Mutations in a minibinder against an archaeal nucleotidyl transferase domain

The binder covered a surface of helix, strand and loop on a polymerase nucleotidyl transferase domain-containing protein from Archaeoglobaceae. Exposed hydrophobic side chains lay between acidic residues on one side and lysines on the other.

Target sequence: MRVEAERVVEELSRKLKEEFESRIDLVILFGSYARDEMNEESDMDVLVVGDVTLSEVIDVTYPLSLKYGIYISPIVMSREHFEMLRAEETGFIKNVLSEGVTVYARV

Starting 72-residue binder: GRVVYLAEFIAKDEDGNPFDVKHIGRRDSQGRIIWNIYVKNANGEIVLRRRSSRPPPPIPKSAKIKRQVVLQ

In silico complex, binder last:
């Protein structure tokens, strides 16, 4: 992972914790950035699990995307929805859990 | 392809620098919508491009909307 990408991930984690505190249960980086296969046009794909909306998360990620020139692409779901998809071993969640890098997890 | 969605707005990074942002949805010849995001800095240079089959995210609450049109 390039130095700029590592900085973006660090700032994203910090900003999400500052803005939402305990409302976020889990943040996982997945896709090409998690596989270290990114290129200049790759999205930084992140899964955000918690009691938050996509709009709320975008208000945090969009300024970071503009600052670094890396488009952060959040997928947002509730803890209940995440756990349902995990229990059903859906293809998406299996791939995210198998290849993803945990950025933040609430204790 | 045919434009079916357009949003133009000014958004700021965390340091307060302004950017002109455009979200565009275009229908291709097979009926799928391809979404683009274009970001220009204050000098008019394009500093970010994104092309995706996924719809654009919500416009940030702090953005100053210049134009937003849903077609069809």
């Amino acid at each position: 992972m390039r130095v700029e990408a590592e900085r973006v991930v660090e700032e994203l984690s910090r900003k999400l914790k500052e803005e939402f505190e305990s409302r976020i249960d889990l943040v996982i980086l997945f896709g090409s950035y998690a596989r270290d296969e990114m290129n200049e046009e790759s999205d930084m794909d992140v899964l955000v699990v918690g009691d938050v909306t996509l709009s709320e998360v975008i208000d945090v990620t969009y300024p970071l995307s503009l600052k670094y020139g890396i488009y952060i692409s959040p997928i947002v779901m509730s803890r209940e929805h995440f756990e349902m998809l995990r229990a059903e071993e859906t293809g998406f969640i299996k791939n995210v859990l198998s290849e993803g890098v945990t950025v933040y997890a609430r204790v | 392809g045919r434009v079916v969605y357009l949003a133009e707005f000014i958004a700021k990074d965390e340091d307060g620098n302004p950017f002109d942002v455009k979200h565009i949805g275009r229908r291709d010849s097979q009926g799928r919508i391809i979404w683009n995001i274009y970001v220009k800095n204050a000098n008019g240079e394009i500093v970010l491009r994104r092309r995706s089959s996924r719809p654009p995210p919500p416009i940030p609450k702090s953005a100053k909307i210049k134009r937003q049109v849903v077609l069809q």

The binder's strands lay against target Tyr62, Leu66 and Tyr71, and a proline-rich loop reached target Leu54 and Ile58. All structures and outcomes here were computed predictions, not laboratory measurements. Each candidate was made from, and compared with, the best design so far.

(1) I37V and P57L changed binder strand residue Ile37, which rested on target Tyr71, and loop residue Pro57, which touched target Ile58 and Tyr71. Together they sharply lowered predicted affinity. No reliable pose emerged, so contacts could not explain the loss.

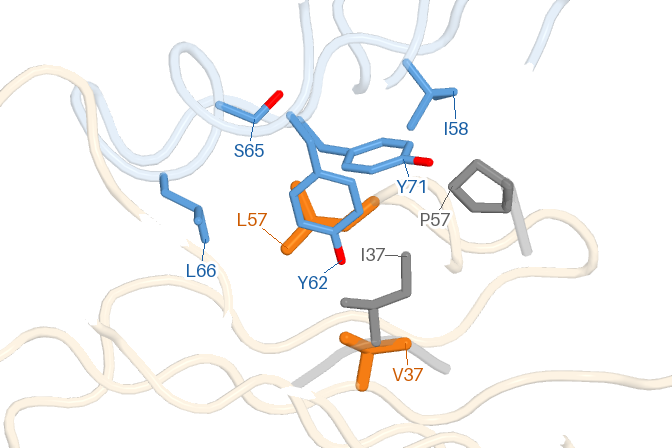
P57L and I37V overlaid on the earlier pose near target Ile58, Tyr62 and Tyr71, with old side chains gray, new ones orange and target residues blue. These views use one predicted model apiece and draw its polar contacts as dashes; the text goes by what most predictions agree on, which may be fewer bonds.

(2) F19V, H23E and R54K altered three binder contacts: Phe19 packed against target Leu66, His23 hydrogen-bonded to target Tyr62, and Arg54 paired with target Asp43 and Asp45 while hydrogen-bonding to Ser73. The complex was predicted to be less stable. Val19 still met Leu66 and Lys54 kept both salt bridges, but the two hydrogen bonds disappeared. The smaller side chain at 19, or lysine's more limited hydrogen bonding, may have contributed.

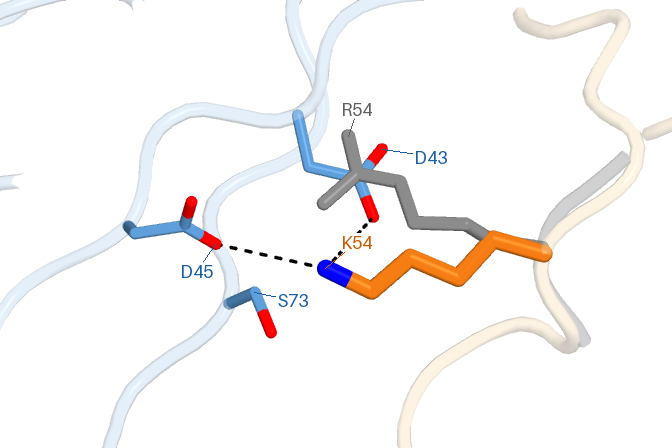
R54K near target Asp43, Asp45 and Ser73, with the old binder overlaid on the new pose.

(3) D13L, H23L and L48E replaced strand residues Asp13, against target Leu66 and Lys67; His23, against target Tyr62; and Leu48, against target Gly69, Ile70 and Tyr71. The modelled complex was likely much looser, and its pose was uncertain. A charge on the largely nonpolar patch beneath position 48 was one plausible cost.

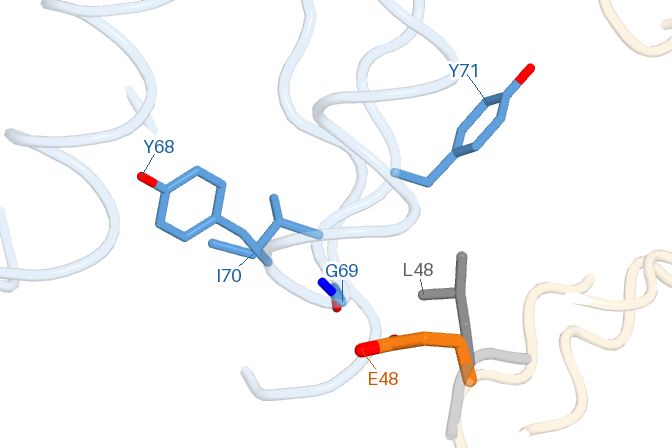
L48E overlaid on the earlier pose near target Gly69, Ile70 and Tyr71.

(4) R49T changed a strand residue with no steady target contact, and P57L replaced the loop proline on target Ile58 and Tyr71. Predicted binding strength was higher, and this became the best design so far. Leu57 kept both contacts, reached target Pro74 and made a backbone hydrogen bond to Tyr71. Binder Pro58 and Pro60 also met Ile58, although binder Asp15 lost its salt bridge to target Lys67. Unlike proline, leucine has a backbone NH to donate, which may have helped anchor the loop. Since P57L also appeared in candidate 1, it could not take sole credit.

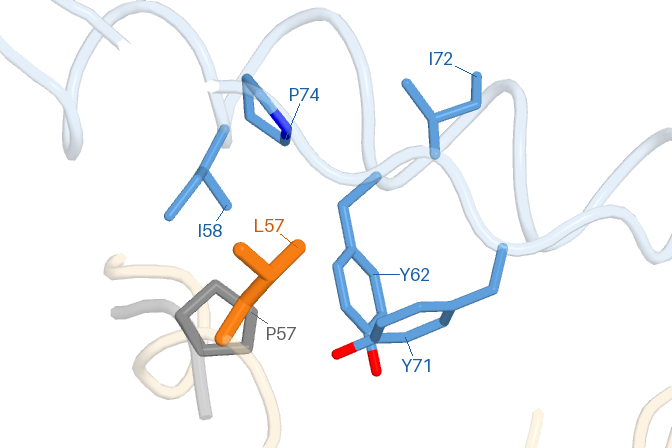
P57L among target Ile58, Tyr62, Tyr71, Ile72 and Pro74.

(5) I37V shortened the side chain on target Tyr71, and V69E changed a strand residue with no steady target contact. The binder was predicted to bind about as well as before, and neither mutation was kept. Val37 still touched Tyr71, while binder Leu48 gained target Ser65 and binder Arg51 gained target Glu41. Val37 and Leu57 were tolerated together here, unlike in candidate 1, suggesting that the surrounding sequence mattered.

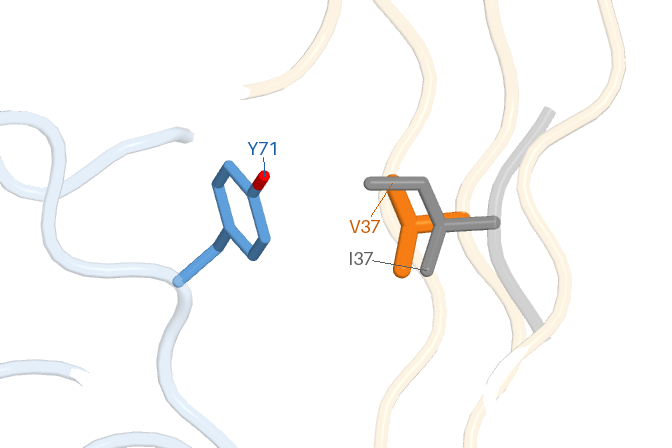
I37V beside target Tyr71.

(6) K22Y changed a strand residue without steady target contact, R54E reversed the charge facing target Asp43 and Asp45, and P58K replaced a loop proline on target Leu54 and Ile58. The computed verdict was a large loss, with no dependable pose. Glu54 would probably be repelled by the aspartates, and Lys58 would bring charge to a hydrophobic spot.

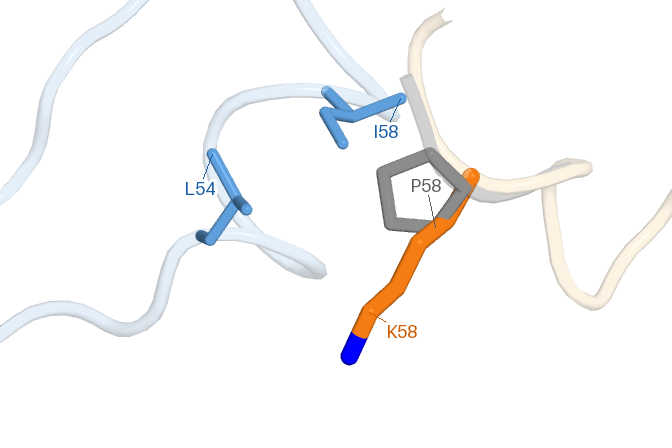
P58K overlaid on the earlier pose near target Leu54 and Ile58.

(7) F9M and L48I changed two strand residues, Phe9 on target Tyr62 and Leu48 on target Gly69, Ile70 and Tyr71. The pair greatly reduced predicted affinity and left the binder's placement unresolved. Both positions stayed hydrophobic, so shape may have mattered: methionine lacks a ring, and isoleucine branches closer to the backbone than leucine.

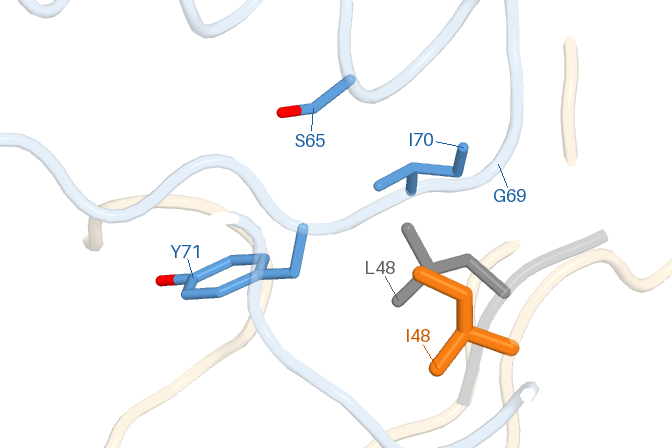
L48I overlaid on the earlier pose near target Ser65, Gly69, Ile70 and Tyr71.

(8) V3I enlarged a strand residue with no steady target contact, and F19L replaced the ring on target Leu66. The complex was expected to be far less stable. Leu19 still touched Leu66, but binder Leu48 lost target Ile70 and Tyr71, and binder Asp13 lost target Lys67. Phenylalanine may have helped seat the whole sheet, although V3I could have contributed.

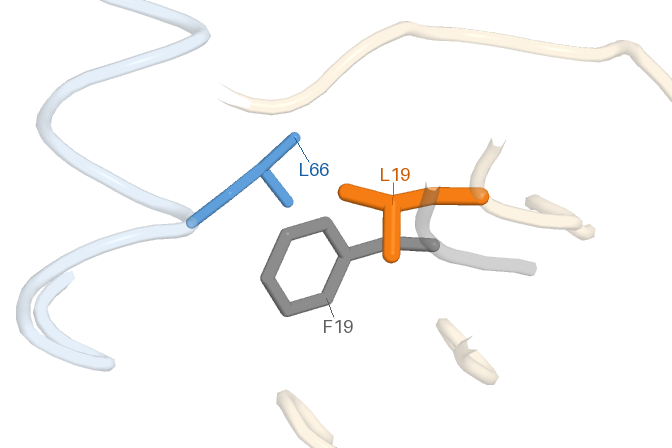
F19L beside target Leu66.

(9) F9V, R50W and P58M replaced Phe9 on target Tyr62, strand residue Arg50, which paired with target Asp43 and lay against Tyr71, and Pro58 on target Leu54 and Ile58. The predicted complex was much looser, with no trustworthy pose. Tryptophan could not preserve the salt bridge, and the other mutations probably reduced aromatic packing and loop rigidity.

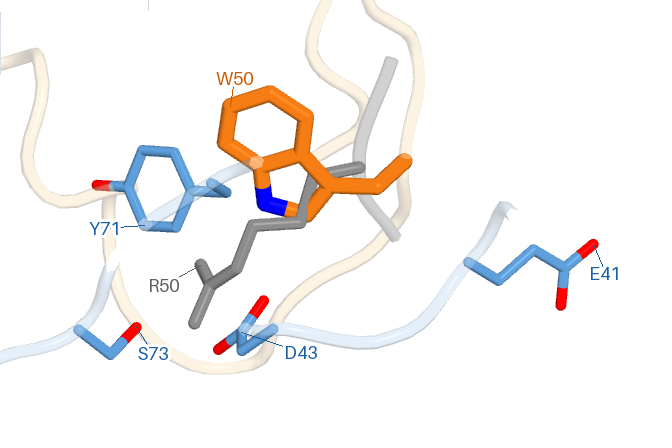
R50W overlaid on the earlier pose near target Glu41, Asp43, Tyr71 and Ser73.

(10) D13H, F19W and R50K changed the strand residues touching target Lys67, Leu66, and Asp43 with Tyr71, respectively. Computed binding strength was far lower, and no pose was convincing. Tryptophan may have been too bulky at 19, while lysine kept the charge at 50 but lacked arginine's flat guanidinium group.

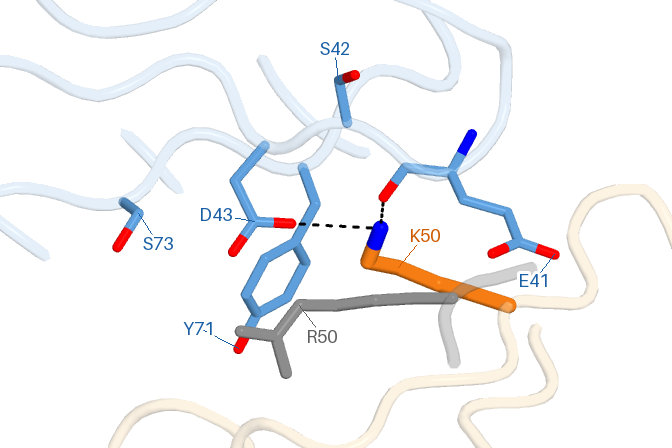
R50K near target Glu41, Asp43, Tyr71 and Ser73.

(11) F9P, E14L and P58W replaced Phe9 on target Tyr62, loop residue Glu14, which paired with target Lys15 and Lys67 but lay near Glu11, and Pro58 on target Leu54 and Ile58. The binder was predicted to bind much worse and had no settled position. Proline probably disrupted the first strand, and leucine could not form salt bridges.

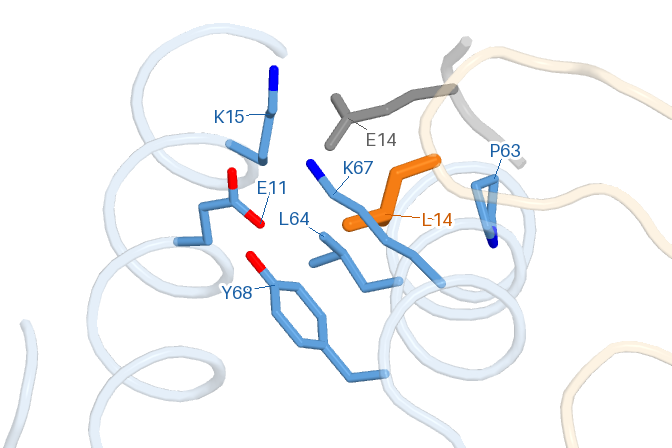
E14L overlaid on the earlier pose near target Glu11, Lys15 and Lys67.

(12) L57F and K61Y put aromatic rings in the loop, where Leu57 contacted target Ile58, Tyr71 and Pro74, and Lys61 touched target Asp59. The prediction was a large loss, without a reliable pose. Phenylalanine may have crowded the space that leucine filled, and tyrosine removed a positive charge beside an acid.

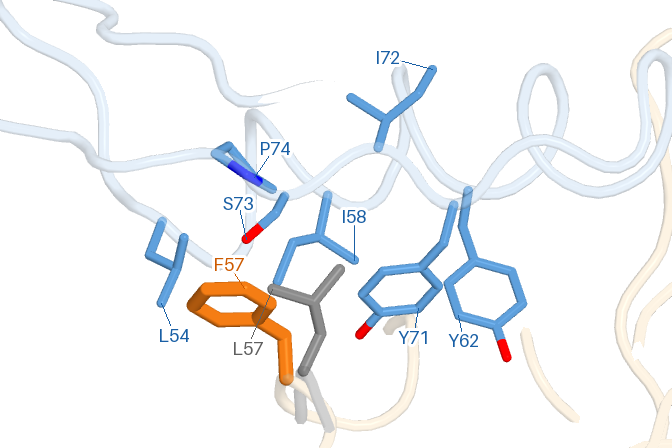
L57F among target Ile58, Tyr62, Tyr71 and Pro74.

(13) D13L and K61L replaced Asp13, beside target Lys67, and Lys61, beside target Asp59. They cut predicted affinity sharply and left the pose undetermined. Each removed a charge near an opposite one, so weaker electrostatic matching was a possible cause, although neither residue had held a salt bridge.

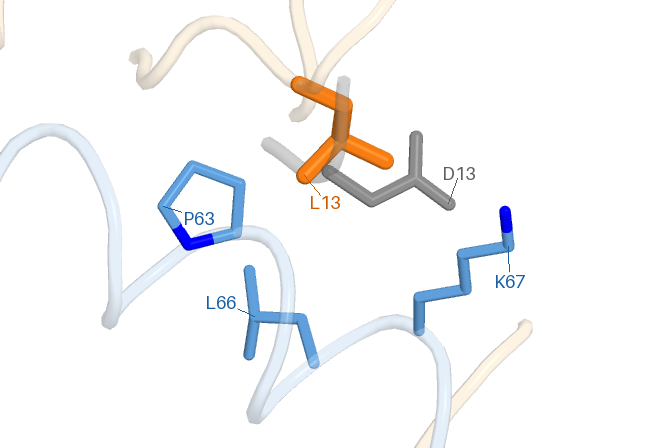
D13L near target Pro63, Leu66 and Lys67.

(14) K12R changed a strand residue that grazed target Pro63 and Leu66, F19L replaced the ring on Leu66, and K61P replaced the lysine on target Asp59. The modelled complex was much less stable and could not be placed with confidence. F19L had also featured in candidate 8, and another proline may have constrained the loop unfavorably.

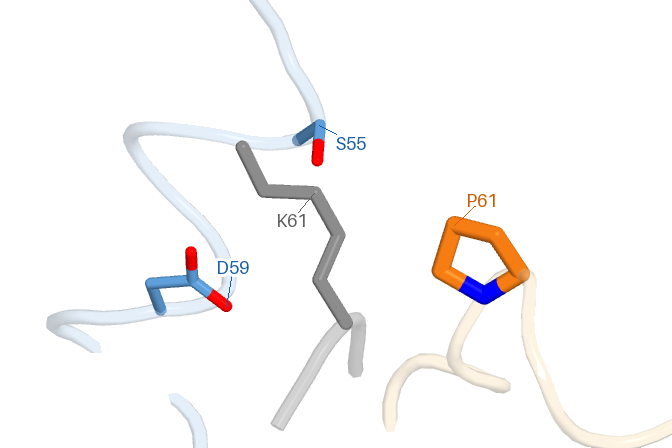
K61P overlaid on the earlier pose near target Ser55 and Asp59.

(15) E14D shortened the acid paired with target Lys15 and Lys67 near Glu11, P18E changed a strand residue with no steady target contact, and I37V trimmed the side chain on target Tyr71. The predicted complex was about as tight as before, and the mutations were not retained. Asp14 kept the Lys15 salt bridge, touched target Pro63 and no longer lay close to Glu11, but lost Lys67. Binder Arg51 gained a backbone hydrogen bond with target Glu41. These changes may have roughly cancelled.

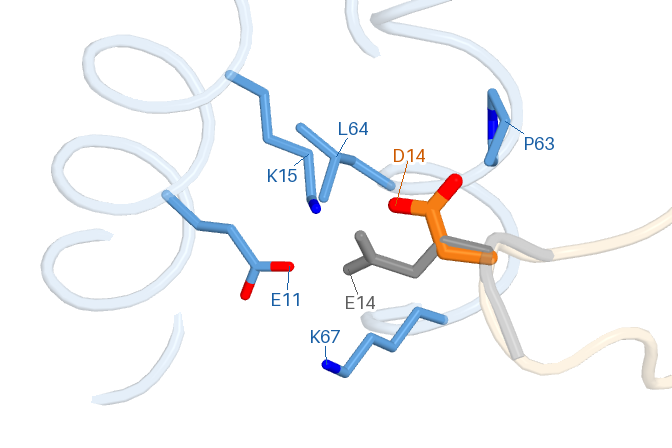
E14D near target Glu11, Lys15, Pro63 and Lys67.

(16) E14D and I37V, at the positions facing the target lysines and Tyr71, were combined with H23E, at a strand histidine that now only grazed target Tyr62. Predicted binding strength was higher, and this became the best design so far. Asp14 paired with Lys15 and touched Pro63, Val37 stayed on Tyr71, and Glu23 brushed Tyr71. Binder Leu48 gained target Ser65, and binder Arg51 made the backbone hydrogen bond with target Glu41. The contacts closely matched those of candidate 15 and did not explain the difference; adding H23E or keeping Pro18 could have been responsible.

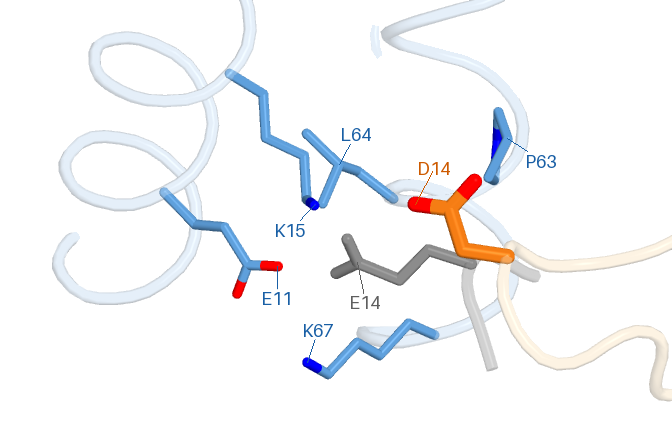
E14D near target Glu11, Lys15, Pro63 and Lys67.

(17) D13M, R51Y and P56F replaced Asp13, which grazed target Pro63 and Leu66; strand residue Arg51, which lay against target Glu41 and bonded to its backbone; and loop residue Pro56, which grazed target Tyr71. The binder was expected to bind far worse, and no clear pose was found. Losing the positive charge beside Glu41 or the loop's stiffness may have contributed.

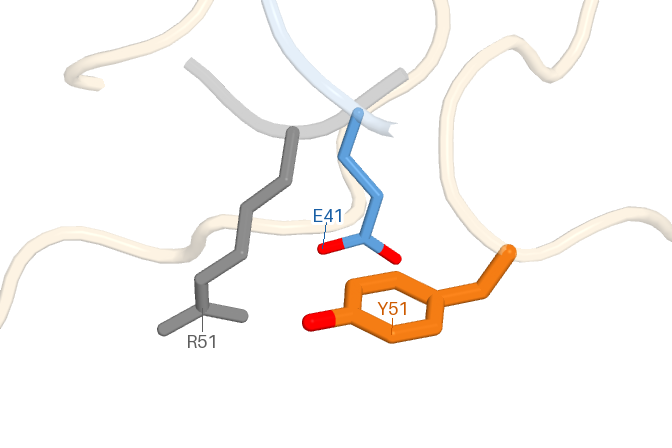
R51Y overlaid on the earlier pose beside target Glu41.

(18) K12R and F19L changed Lys12, at the edge of target Pro63 and Leu66, and Phe19, packed against Leu66. The computed outcome was a large loss, with the pose in doubt. Every candidate carrying F19L had fared badly, pointing to a need for phenylalanine, although that mutation was never tested alone.

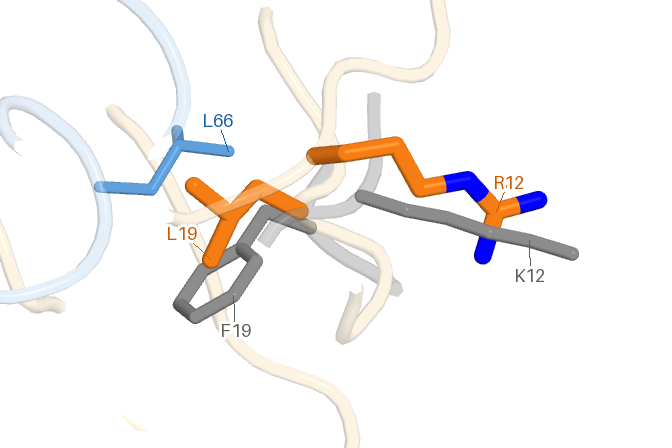
K12R and F19L overlaid on the earlier pose near target Leu66.

(19) A11H and P60I enlarged strand residue Ala11 and loop residue Pro60, both resting on target Tyr62. They greatly lowered predicted affinity, and no credible pose remained. The space around Tyr62 may have had room only for compact side chains at these positions.

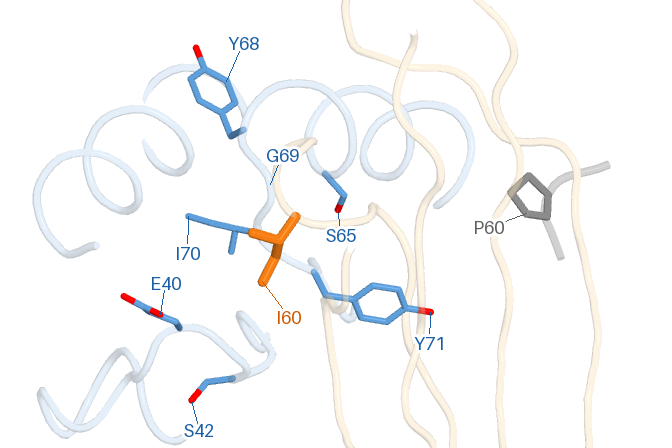
P60I overlaid on the earlier pose, with target Ser65, Tyr68, Ile70 and Tyr71 among the residues drawn.

Candidate 16 was the best design overall, carrying E14D, H23E, I37V, R49T and P57L. It had a confidently modelled interface and was predicted to bind far better than the starting design.

Final binder: GRVVYLAEFIAKDDDGNPFDVKEIGRRDSQGRIIWNVYVKNANGEIVLTRRSSRPPLPIPKSAKIKRQVVLQ

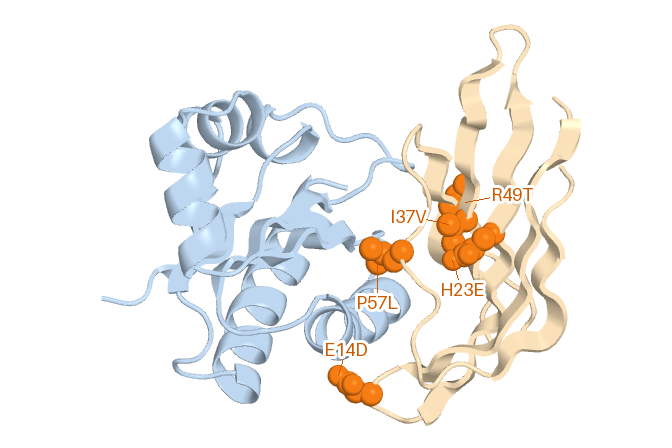
The final complex, with the target pale blue, the binder pale orange and side chains that differ from the start as orange spheres.

Because mutations were always combined, preferences at single positions remained inferences. The predictions favored a closely fitted hydrophobic center: binder Phe9 with compact Ala11 and Pro60 on target Tyr62, Phe19 and Val39 on target Leu66, and Leu48 with valine or isoleucine at 37 on target Tyr71. In the loop, they favored Leu57 against target Ile58, Tyr71 and Pro74, with Pro58 on target Leu54 and Ile58.

Around that center, the predictions favored complementary charges: binder Arg50 and Arg54 at target Asp43 and Asp45, Arg51 beside target Glu41, and an acid at 14 facing target Lys15. They argued against replacing either phenylalanine, adding bulk at 11, 57 or 60, placing charge at 48 or 58, and giving up the interface arginines, Asp13 or Lys61.